# Fitting a nanobody to a DUF4160 domain

How does a protein loop hold on to a surface where greasy and polar groups lie side by side? Covering a leucine or phenylalanine releases water favorably, but covering a neighboring glutamate or asparagine can be costly unless its polar atoms find partners. That was the problem posed by our target, a DUF4160 domain-containing protein from Porphyromonas, whose site combined a short strand and loop with a helical surface.

Target sequence: MPTIFTLYGYRFMFYSNDHEPIHVHAIKGNSRAKFDLFPTVVLVSSSGVKAHELRLLEQIVVENRAHIIEQWLIYFNSDRRYERN

Starting nanobody: QVQLVESGGGLVQAGGSLRLSCAASERSFGLPTMGWFRQAPGKEREFVAAITREDGSTDYADSVKGRFTISRDNNKNTISLQMNSLKPEDTAVYYCAASILVTGTTKESKYKHWGQGTQVTVSS

Here is the predicted structure of the unmutated complex.
């Protein structure tokens, strides 16, 4: 599972078998949140995350949306790159 | 709460050096981008330097390139600004700042956490 970055003890990542629209998971122990990134950032689900932390996670995802999308495209394009190169 | 405290400012002769430090709380030091801004009397605050946590990438204002070096010490929860070959035009209040952008930024509006500032005065 590729980690895009780590902040406040959360790993921000996507699962290698996710073929859904672009999204990101924030994971810290048993605390989890999932955000869709297109067309805007939307909280999809969460478990074990306090309200104030959810707001912080959302702010992180909003501010880093462009970077997360770029890393998502690079990760899935690495399969295409292997096939094309 | 995020807290940033600058130190190391003072009076120095032109051509001299100073090293600024910024102590960050545990939460502040975990922020992915930290940097320095400065504000001279009668001027707007301007970007000086920034460093990212993930890969240590740095960026500098053109006016300080080659003279200033930003660094990060995760073990001491600090960032530093080594300022060499100081000029009178470097006289300013220097502010430590932090952003949640992981890729770095020179834009003041992206920095949401700020220190109180430390005075640097460079005499001719």
């Amino acid at each position: 599972m590729p980690t895009i970055f780590t902040l406040y003890g959360y790993r921000f990542m996507f699962y290698s078998n996710d073929h859904e629209p672009i999204h990101v998971h924030a994971i810290k122990g048993n605390s989890r949140a999932k955000f869709d990134l297109f067309p805007t950032v939307v909280l999809v689900s969460s478990s074990g995350v306090k309200a104030h932390e959810l707001r912080l996670l959302e702010q992180i995802v909003v501010e880093n949306r462009a970077h997360i999308i770029e890393q998502w495209l690079i990760y899935f394009n690495s399969d295409r790159r292997y096939e094309r190169n | 709460q995020v807290q940033l405290v600058e130190s190391g400012g003072g009076l120095v002769q032109a051509g001299g050096s100073l090293r600024l430090s910024c102590a960050a709380s545990e939460r502040s030091f975990g922020l992915p981008t930290m940097g320095w801004f400065r504000q001279a009397p009668g001027k707007e605050r301007e970007f000086v330097a920034a460093i990212t946590r993930e890969d240590g990438s740095t960026d500098y204002a053109d006016s300080v390139k080659g003279r200033f070096t930003i660094s990060r010490d995760n073990n001491k929860n600090t960032i530093s600004l080594q300022m060499n070959s100081l000029k009178p035009e470097d006289t300013a209040v220097y502010y430590c700042a932090a952003s949640i952008l992981v890729t770095g930024t020179t834009k003041e509006s992206k920095y949401k956490h700020w220190g109180q500032g430390t005075q640097v005065t460079v005499s001719s």

Nothing here was made or tested in a laboratory, so every structure and binding effect is a prediction. Residues are numbered sequentially along each chain, without an antibody numbering scheme.

A script chose the changes, all of them in the binder. Each variant was built on the running best, initially the starting nanobody, and its changes were carried forward only if it improved on that design.

## 1. P32E and L101Q

We began with two nonpolar binder residues turned polar. P32, in CDR1, had rested against target L7, and L101, in CDR3, against target E63.

Predicted affinity fell, and the starting design stayed in place. The variant had no reliable modelled pose, so its contacts were unknown. Polar groups may have been harder to bury here.

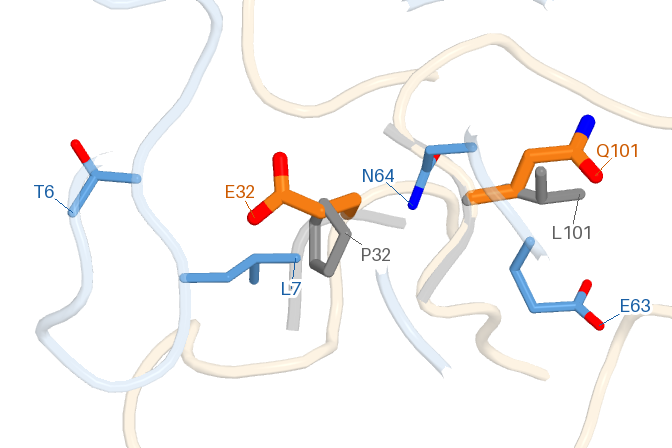
P32E and L101Q near target L7 and E63, with old side chains gray, new ones orange and target residues blue, as in all the close-ups. Here and below, any dashes link polar atoms that lie close in one sampled model; a bond that most other predictions lack is treated as absent in the text.

## 2. L31Q, E54F and T103V

This variant altered all three binder loops. L31 had touched target Y8, E54 in CDR2 had touched target F5, and T103 had lain against target H67.

The combination was predicted to be damaging. Its position on the target was uncertain, leaving no contacts to explain the result.

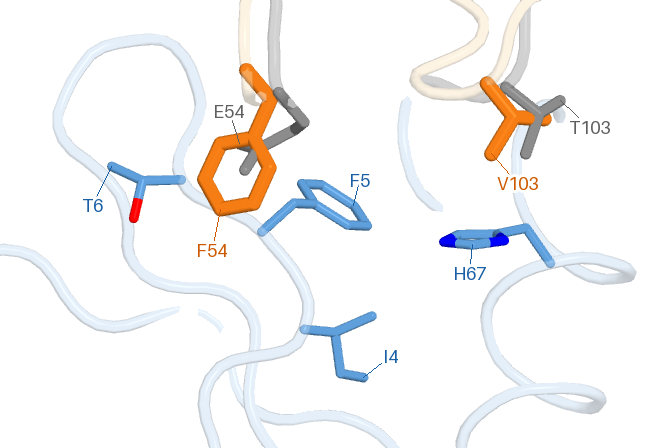
E54F and T103V, with target F5, T6 and H67.

## 3. E54K and I100V

Here the binder's charge beside target F5 was reversed, and I100 was shortened. That CDR3 isoleucine had spanned target Q59, I60 and E63, while its backbone hydrogen-bonded to target N64.

Predicted affinity decreased, again without a trustworthy pose. Valine has one carbon fewer and might have covered the helix less well, but the charge reversal could equally have mattered.

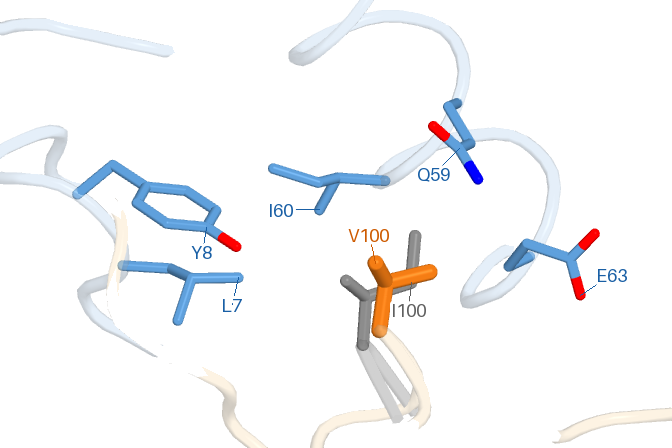
I100V, with target Q59, I60 and E63.

## 4. P32R and I100T

Arginine replaced the binder proline beside target L7, and threonine replaced the isoleucine lying over target Q59, I60 and E63.

Down went predicted affinity, and no convincing complex emerged. Both changes put polar groups where hydrocarbon had met hydrocarbon, a plausible but unconfirmed cost.

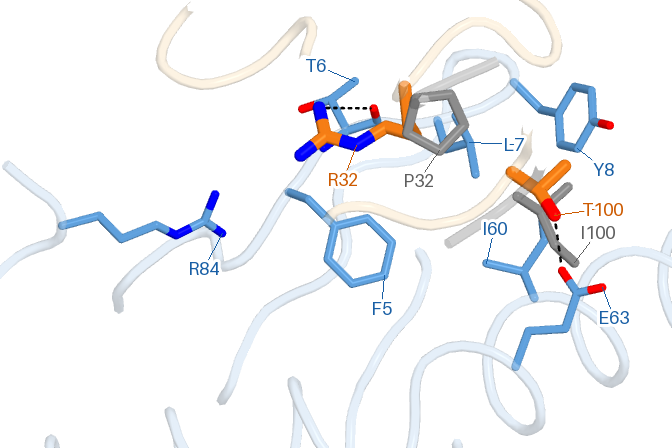
I100T and P32R, with target L7, I60 and E63.

## 5. P32V, V102Y and T103Q

Binder P32 had touched target L7, and T103 had touched target H67. V102 had sat among target F5, N64 and H67, with a backbone hydrogen bond to N64.

These changes were predicted to be damaging, and the binding arrangement remained unresolved. Tyrosine may have been too bulky, or losing proline may have loosened CDR1.

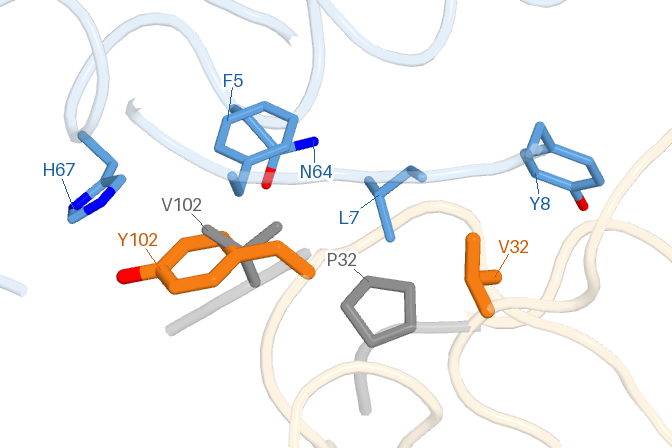
V102Y and P32V, with target F5, L7, N64 and H67.

## 6. G30R, L31F and L101A

Two CDR1 side chains grew while one in CDR3 shrank. Binder G30 had only grazed target L7, whereas L31 had contacted target Y8 and L101 target E63.

Predicted affinity fell. Without a dependable pose, we could not distinguish crowding in one loop from lost coverage in the other.

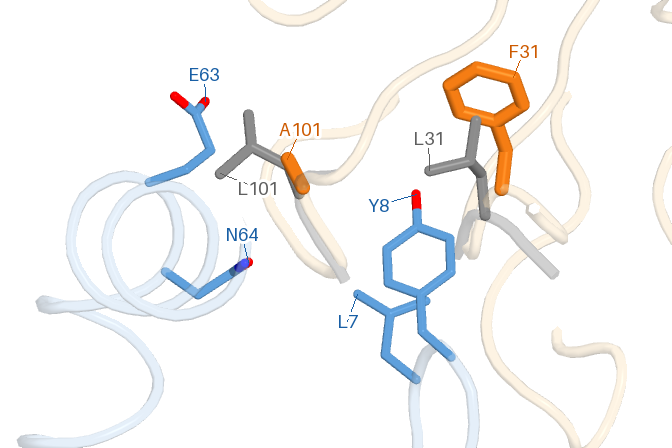
L101A and L31F, with target Y8, E63 and N64.

## 7. L31I, L101Y and K110R

Binder L31 had lain beside target Y8. The other two residues had both met target E63, L101 by simple contact and K110 through a salt bridge.

The result was a decrease in predicted affinity. Arginine kept the positive charge, but the complex was too uncertain to show whether the salt bridge survived.

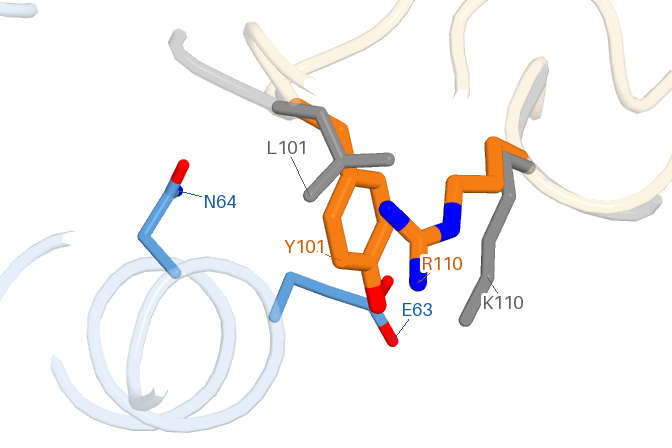
L101Y and K110R near target E63 and N64, with the variant laid onto the earlier design's pose.

## 8. G30L, I100V and L101I

All three replacements were aliphatic. Binder G30 had brushed target L7, I100 had covered target Q59, I60 and E63, and L101 had also touched E63.

Predicted affinity decreased, and the starting design remained the running best. No credible pose was available, though the result suggested that hydrophobic character alone was not enough.

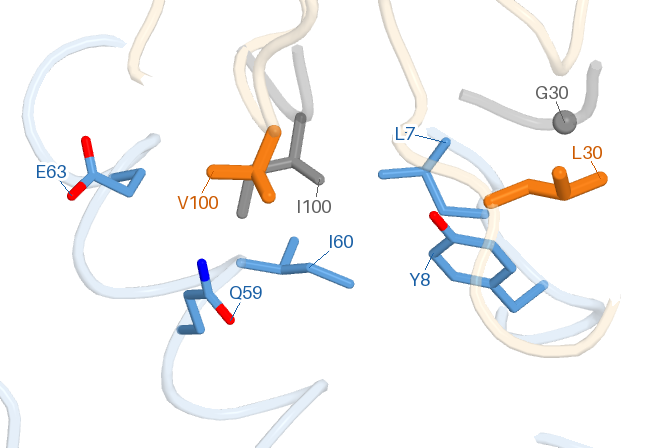
I100V and G30L, with target L7, Y8, Q59 and I60.

## 9. F29Y and I100L

Binder F29, in CDR1, had made no lasting target contact and now received a hydroxyl. I100, lying across target Q59, I60 and E63, had its branch moved one carbon outward.

Predicted affinity rose sharply, making this the running best. Y29 met target Y8 and L56, and binder E54 gained contact with target T6. L100 kept the same three neighbors and the backbone hydrogen bond to target N64.

Y29 may have helped by bridging the target's loop and helix, while leucine may have fitted the helix more comfortably. Their contributions could not be separated.

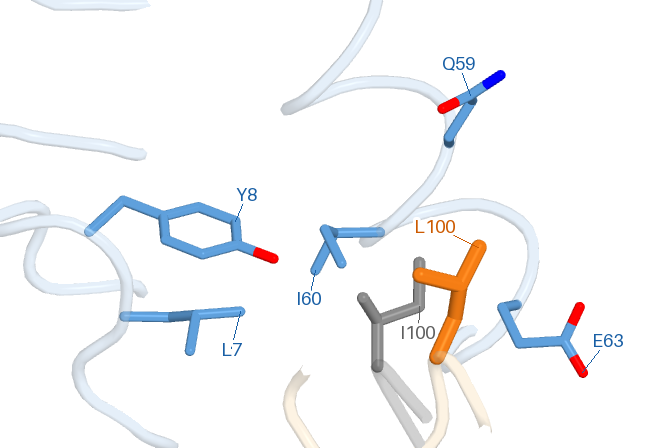
I100L, with target Q59, I60 and E63.

## 10. S57R, T103I and G104P

Binder T103 had rested against target H67. Neither S57 in CDR2 nor G104 in CDR3 had touched the target consistently.

The set was predicted to be advantageous, and all three changes joined Y29 and L100 in the running best. I103 stayed against H67, while R57 and P104 still made no persistent contact. Elsewhere, binder E54 reached target L7 and binder L101 reached target N64.

Isoleucine may have offered the histidine ring more nonpolar surface, and proline may have stiffened CDR3. The contacts suggested no role for arginine.

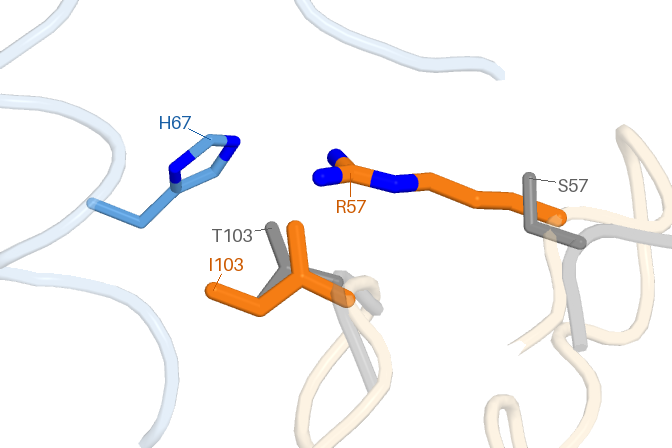
T103I and S57R, with target H67.

## 11. Y29F, L101Y and V102I

In the running best, Y29 touched target Y8 and L56, and L101 touched target E63 and N64. V102 contacted target F5 and N64, hydrogen-bonding to the latter through its backbone.

Predicted affinity fell. F29 retained only L56, and Y101 merely skimmed E63, N64 and H67. I102 kept valine's contacts and added target H67, but binder I103 lost that histidine. The larger side chains may have shifted CDR3 on the helix.

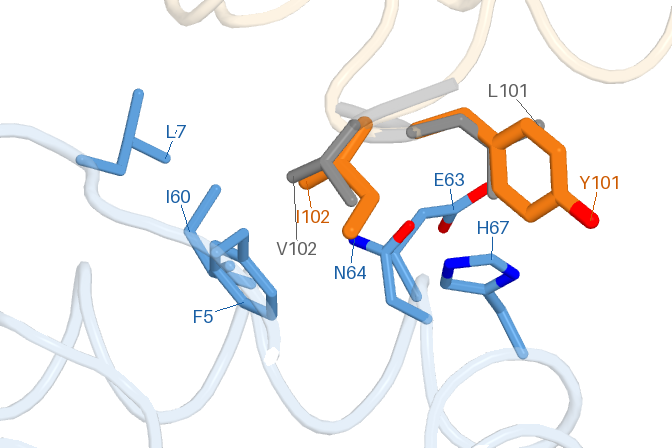
V102I and L101Y, with target F5, E63, N64 and H67.

## 12. Y29F, P32G and L101S

Three binder side chains became smaller. Y29 had bridged target Y8 and L56, P32 had met target L7, and L101 had covered target E63 and N64.

The fall in predicted affinity was large. F29 kept only Y8, while G32 and S101 hardly reached their former partners. Binder E54 lost L7, and the backbone hydrogen bond that binder G30 made to Y8 in the running best disappeared. Binder K110 gained a salt bridge to E63, apparently too little to offset the thinner packing.

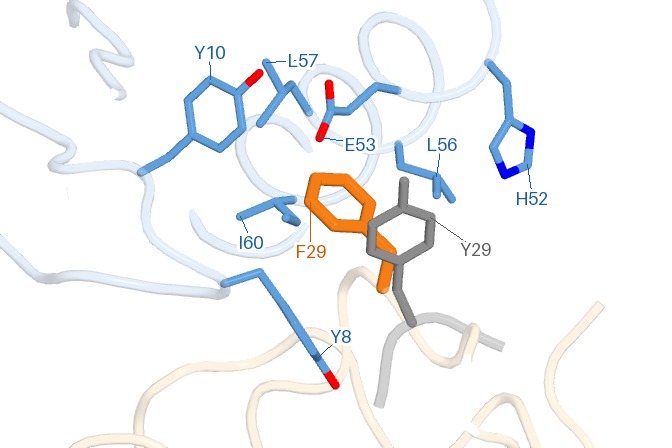
Y29F, with target Y8, L56 and I60.

## 13. Y29W, L100Y and I103F

Larger rings went into three binder positions. Y29 had touched target Y8 and L56, L100 target I60 and E63, and I103 target H67.

The changes were predicted to be tolerated, with no clear gain, so they were not kept. All those contacts persisted, as did the backbone hydrogen bond from position 100 to target N64. W29 added target E53, and Y100 added target Q59. These positions seemed to have room for bulk without rewarding it overall.

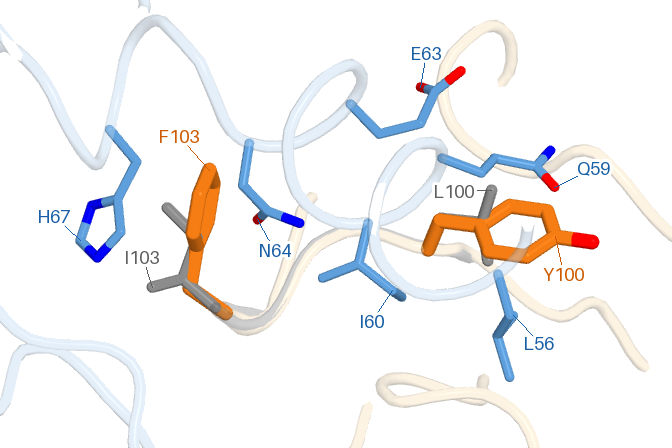
L100Y and I103F, with target Q59, I60, E63 and H67.

## 14. E54F and L101Y

Aromatic residues replaced binder E54, which had contacted target T6 and L7, and binder L101, which had contacted target E63 and N64.

Predicted affinity decreased. F54 kept T6 but lost L7, while Y101 retained both partners. A rigid ring may have followed the strand less well than glutamate, although the tyrosine could also have been responsible.

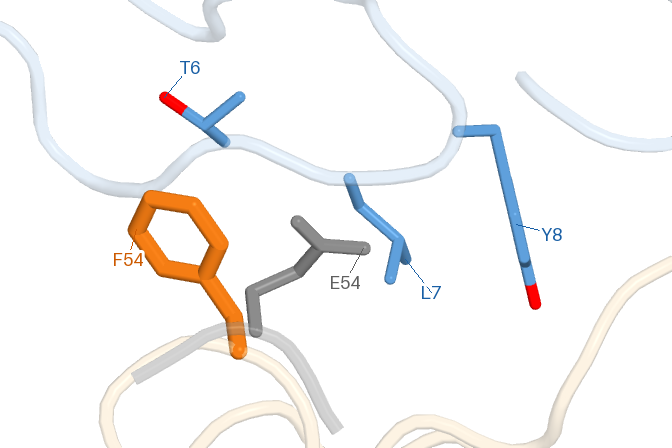
E54F, with target T6, L7 and Y8.

## 15. G30N and I103V

Binder G30 had hydrogen-bonded through its backbone to target Y8, and I103 had leaned on target H67.

This pair was predicted to be damaging. Yet N30 preserved the hydrogen bond and added packing against Y8, and V103 still touched H67. The contacts did not explain the loss, though valine may have covered less of the ring.

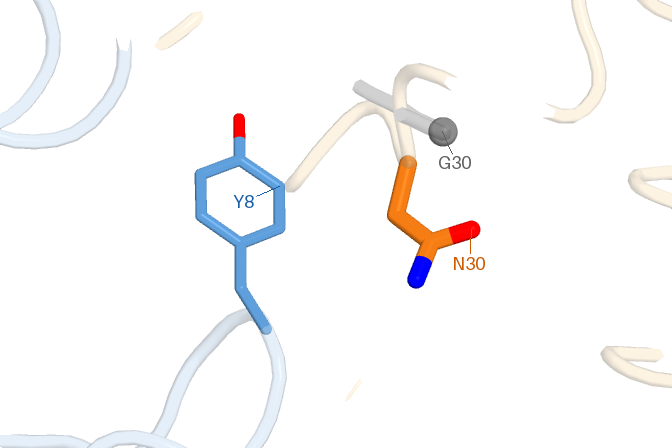
G30N, with target Y8.

## 16. P32G, E54D and I103F

Binder P32 and E54 had shared target L7, with E54 also touching target T6. I103 had met target H67.

Predicted affinity fell steeply. G32 scarcely reached L7, and D54 left it for target F5 and T6, hydrogen-bonding to the T6 backbone. F103 kept H67, but binder L100 lost target I60 and binder L101 lost target N64. Uncovering L7 and loosening the grip on the helix probably outweighed the new bond.

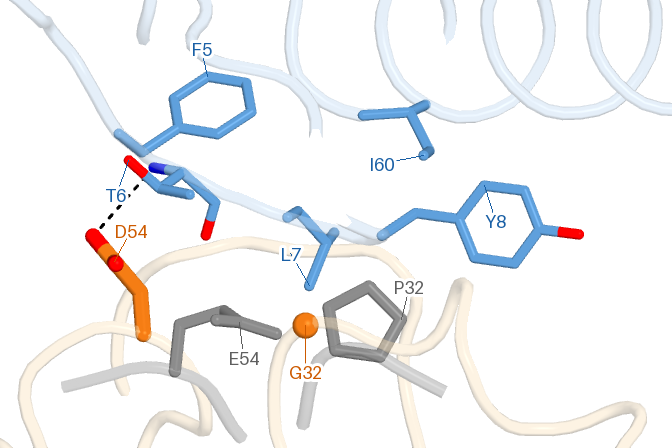
E54D and P32G, with target F5, T6, L7 and I60.

## 17. P32E and L101R

Charges replaced binder P32, beside target L7, and binder L101, beside target E63 and N64.

The pair was predicted to be severely damaging. E32 still touched L7, but binder E54 no longer did, and binder G30 lost its hydrogen bond to target Y8. R101 hydrogen-bonded to the backbone of E63, forming no salt bridge and giving up leucine's packing. A charge against a leucine, together with a less constrained CDR1, may have added to the cost.

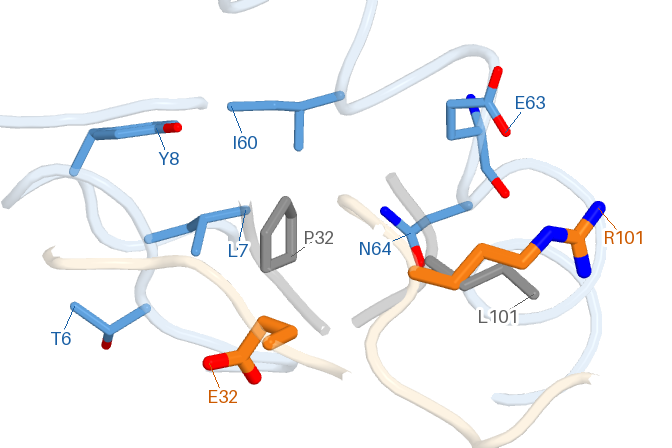
P32E and L101R, with target L7, Y8, E63 and N64.

## 18. Y29T, G30L and E54T

Binder Y29 had spanned target Y8 and L56, G30 had hydrogen-bonded to Y8, and E54 had lain along target T6 and L7.

Predicted affinity was essentially unchanged, and the running best stood. T29 reached both of tyrosine's partners, L30 preserved the backbone bond, and T54 kept L7 while trading T6 for target F5. In this combination, at least, neither a ring at 29 nor a charge at 54 seemed necessary.

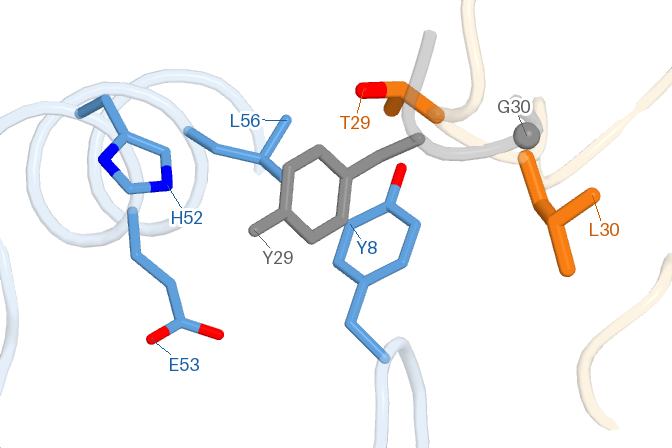
Y29T and G30L, with target Y8, E53 and L56.

## 19. L101N and V102Y

Binder L101 had covered target E63 and N64. Its neighbor V102 had touched target F5 and N64, with a backbone hydrogen bond to N64.

Predicted affinity decreased greatly. N101 only brushed E63, N64 and H67, while Y102 kept valine's contacts and added target H67. Lost leucine packing was a plausible cause, but the tyrosine may also have strained the fit.

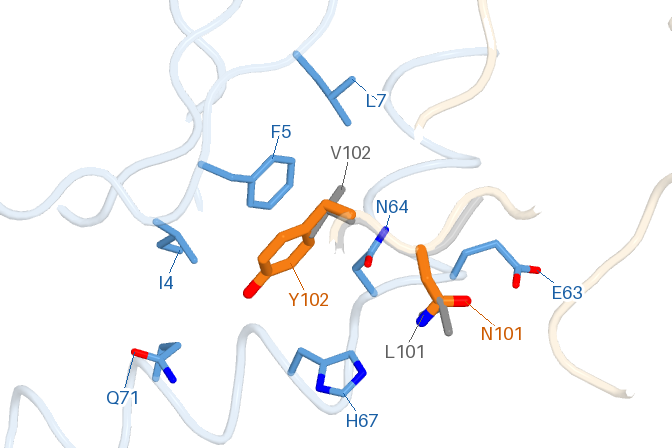
V102Y and L101N, with target F5, E63, N64 and H67.

## What this target wants from a binder

The best design overall was variant 10, carrying F29Y, S57R, I100L, T103I and G104P. Its predicted affinity was far above that of the start, with moderate confidence in the modelled interface.

Final nanobody: QVQLVESGGGLVQAGGSLRLSCAASERSYGLPTMGWFRQAPGKEREFVAAITREDGRTDYADSVKGRFTISRDNNKNTISLQMNSLKPEDTAVYYCAASLLVIPTTKESKYKHWGQGTQVTVSS

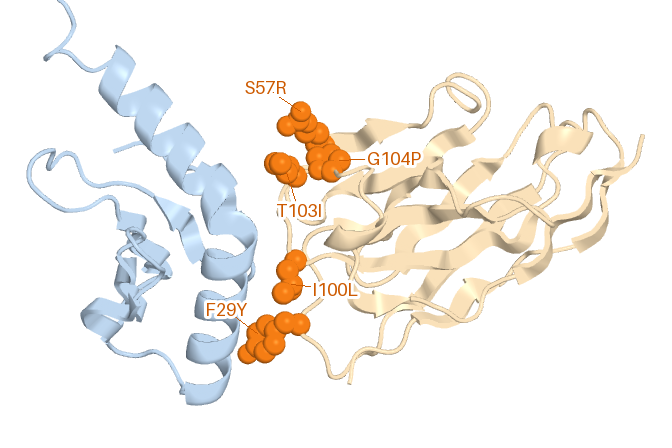
The whole final complex, with the target pale blue, the binder pale orange and side chains that differ from the start as orange spheres.

Every variant combined several changes, so preferences at single positions remained inferences. The predictions favored a nonpolar CDR3 stretch, with L100 over target I60 and E63, L101 over E63 and N64, V102 against F5 and N64, and I103 against H67. The backbones of binder residues 100 and 102 supplied hydrogen bonds to target N64. Rings were tolerated at 100 and 103 in one combination, whereas every variant that replaced L101 or enlarged V102 lost ground.

Across the rest of the site, the predictions favored binder P32 against target L7, a backbone hydrogen bond from binder position 30 to target Y8, and a side chain at 29 reaching both Y8 and L56. Tyrosine, tryptophan and threonine each made that bridge, while phenylalanine did not. At binder position 54, glutamate and threonine both served to cover target L7.

The predictions argued against replacing P32, shortening position 100 to valine or threonine, and trading packing for an isolated hydrogen bond or salt bridge. Even beside the acidic target E63, they favored a well-fitted leucine.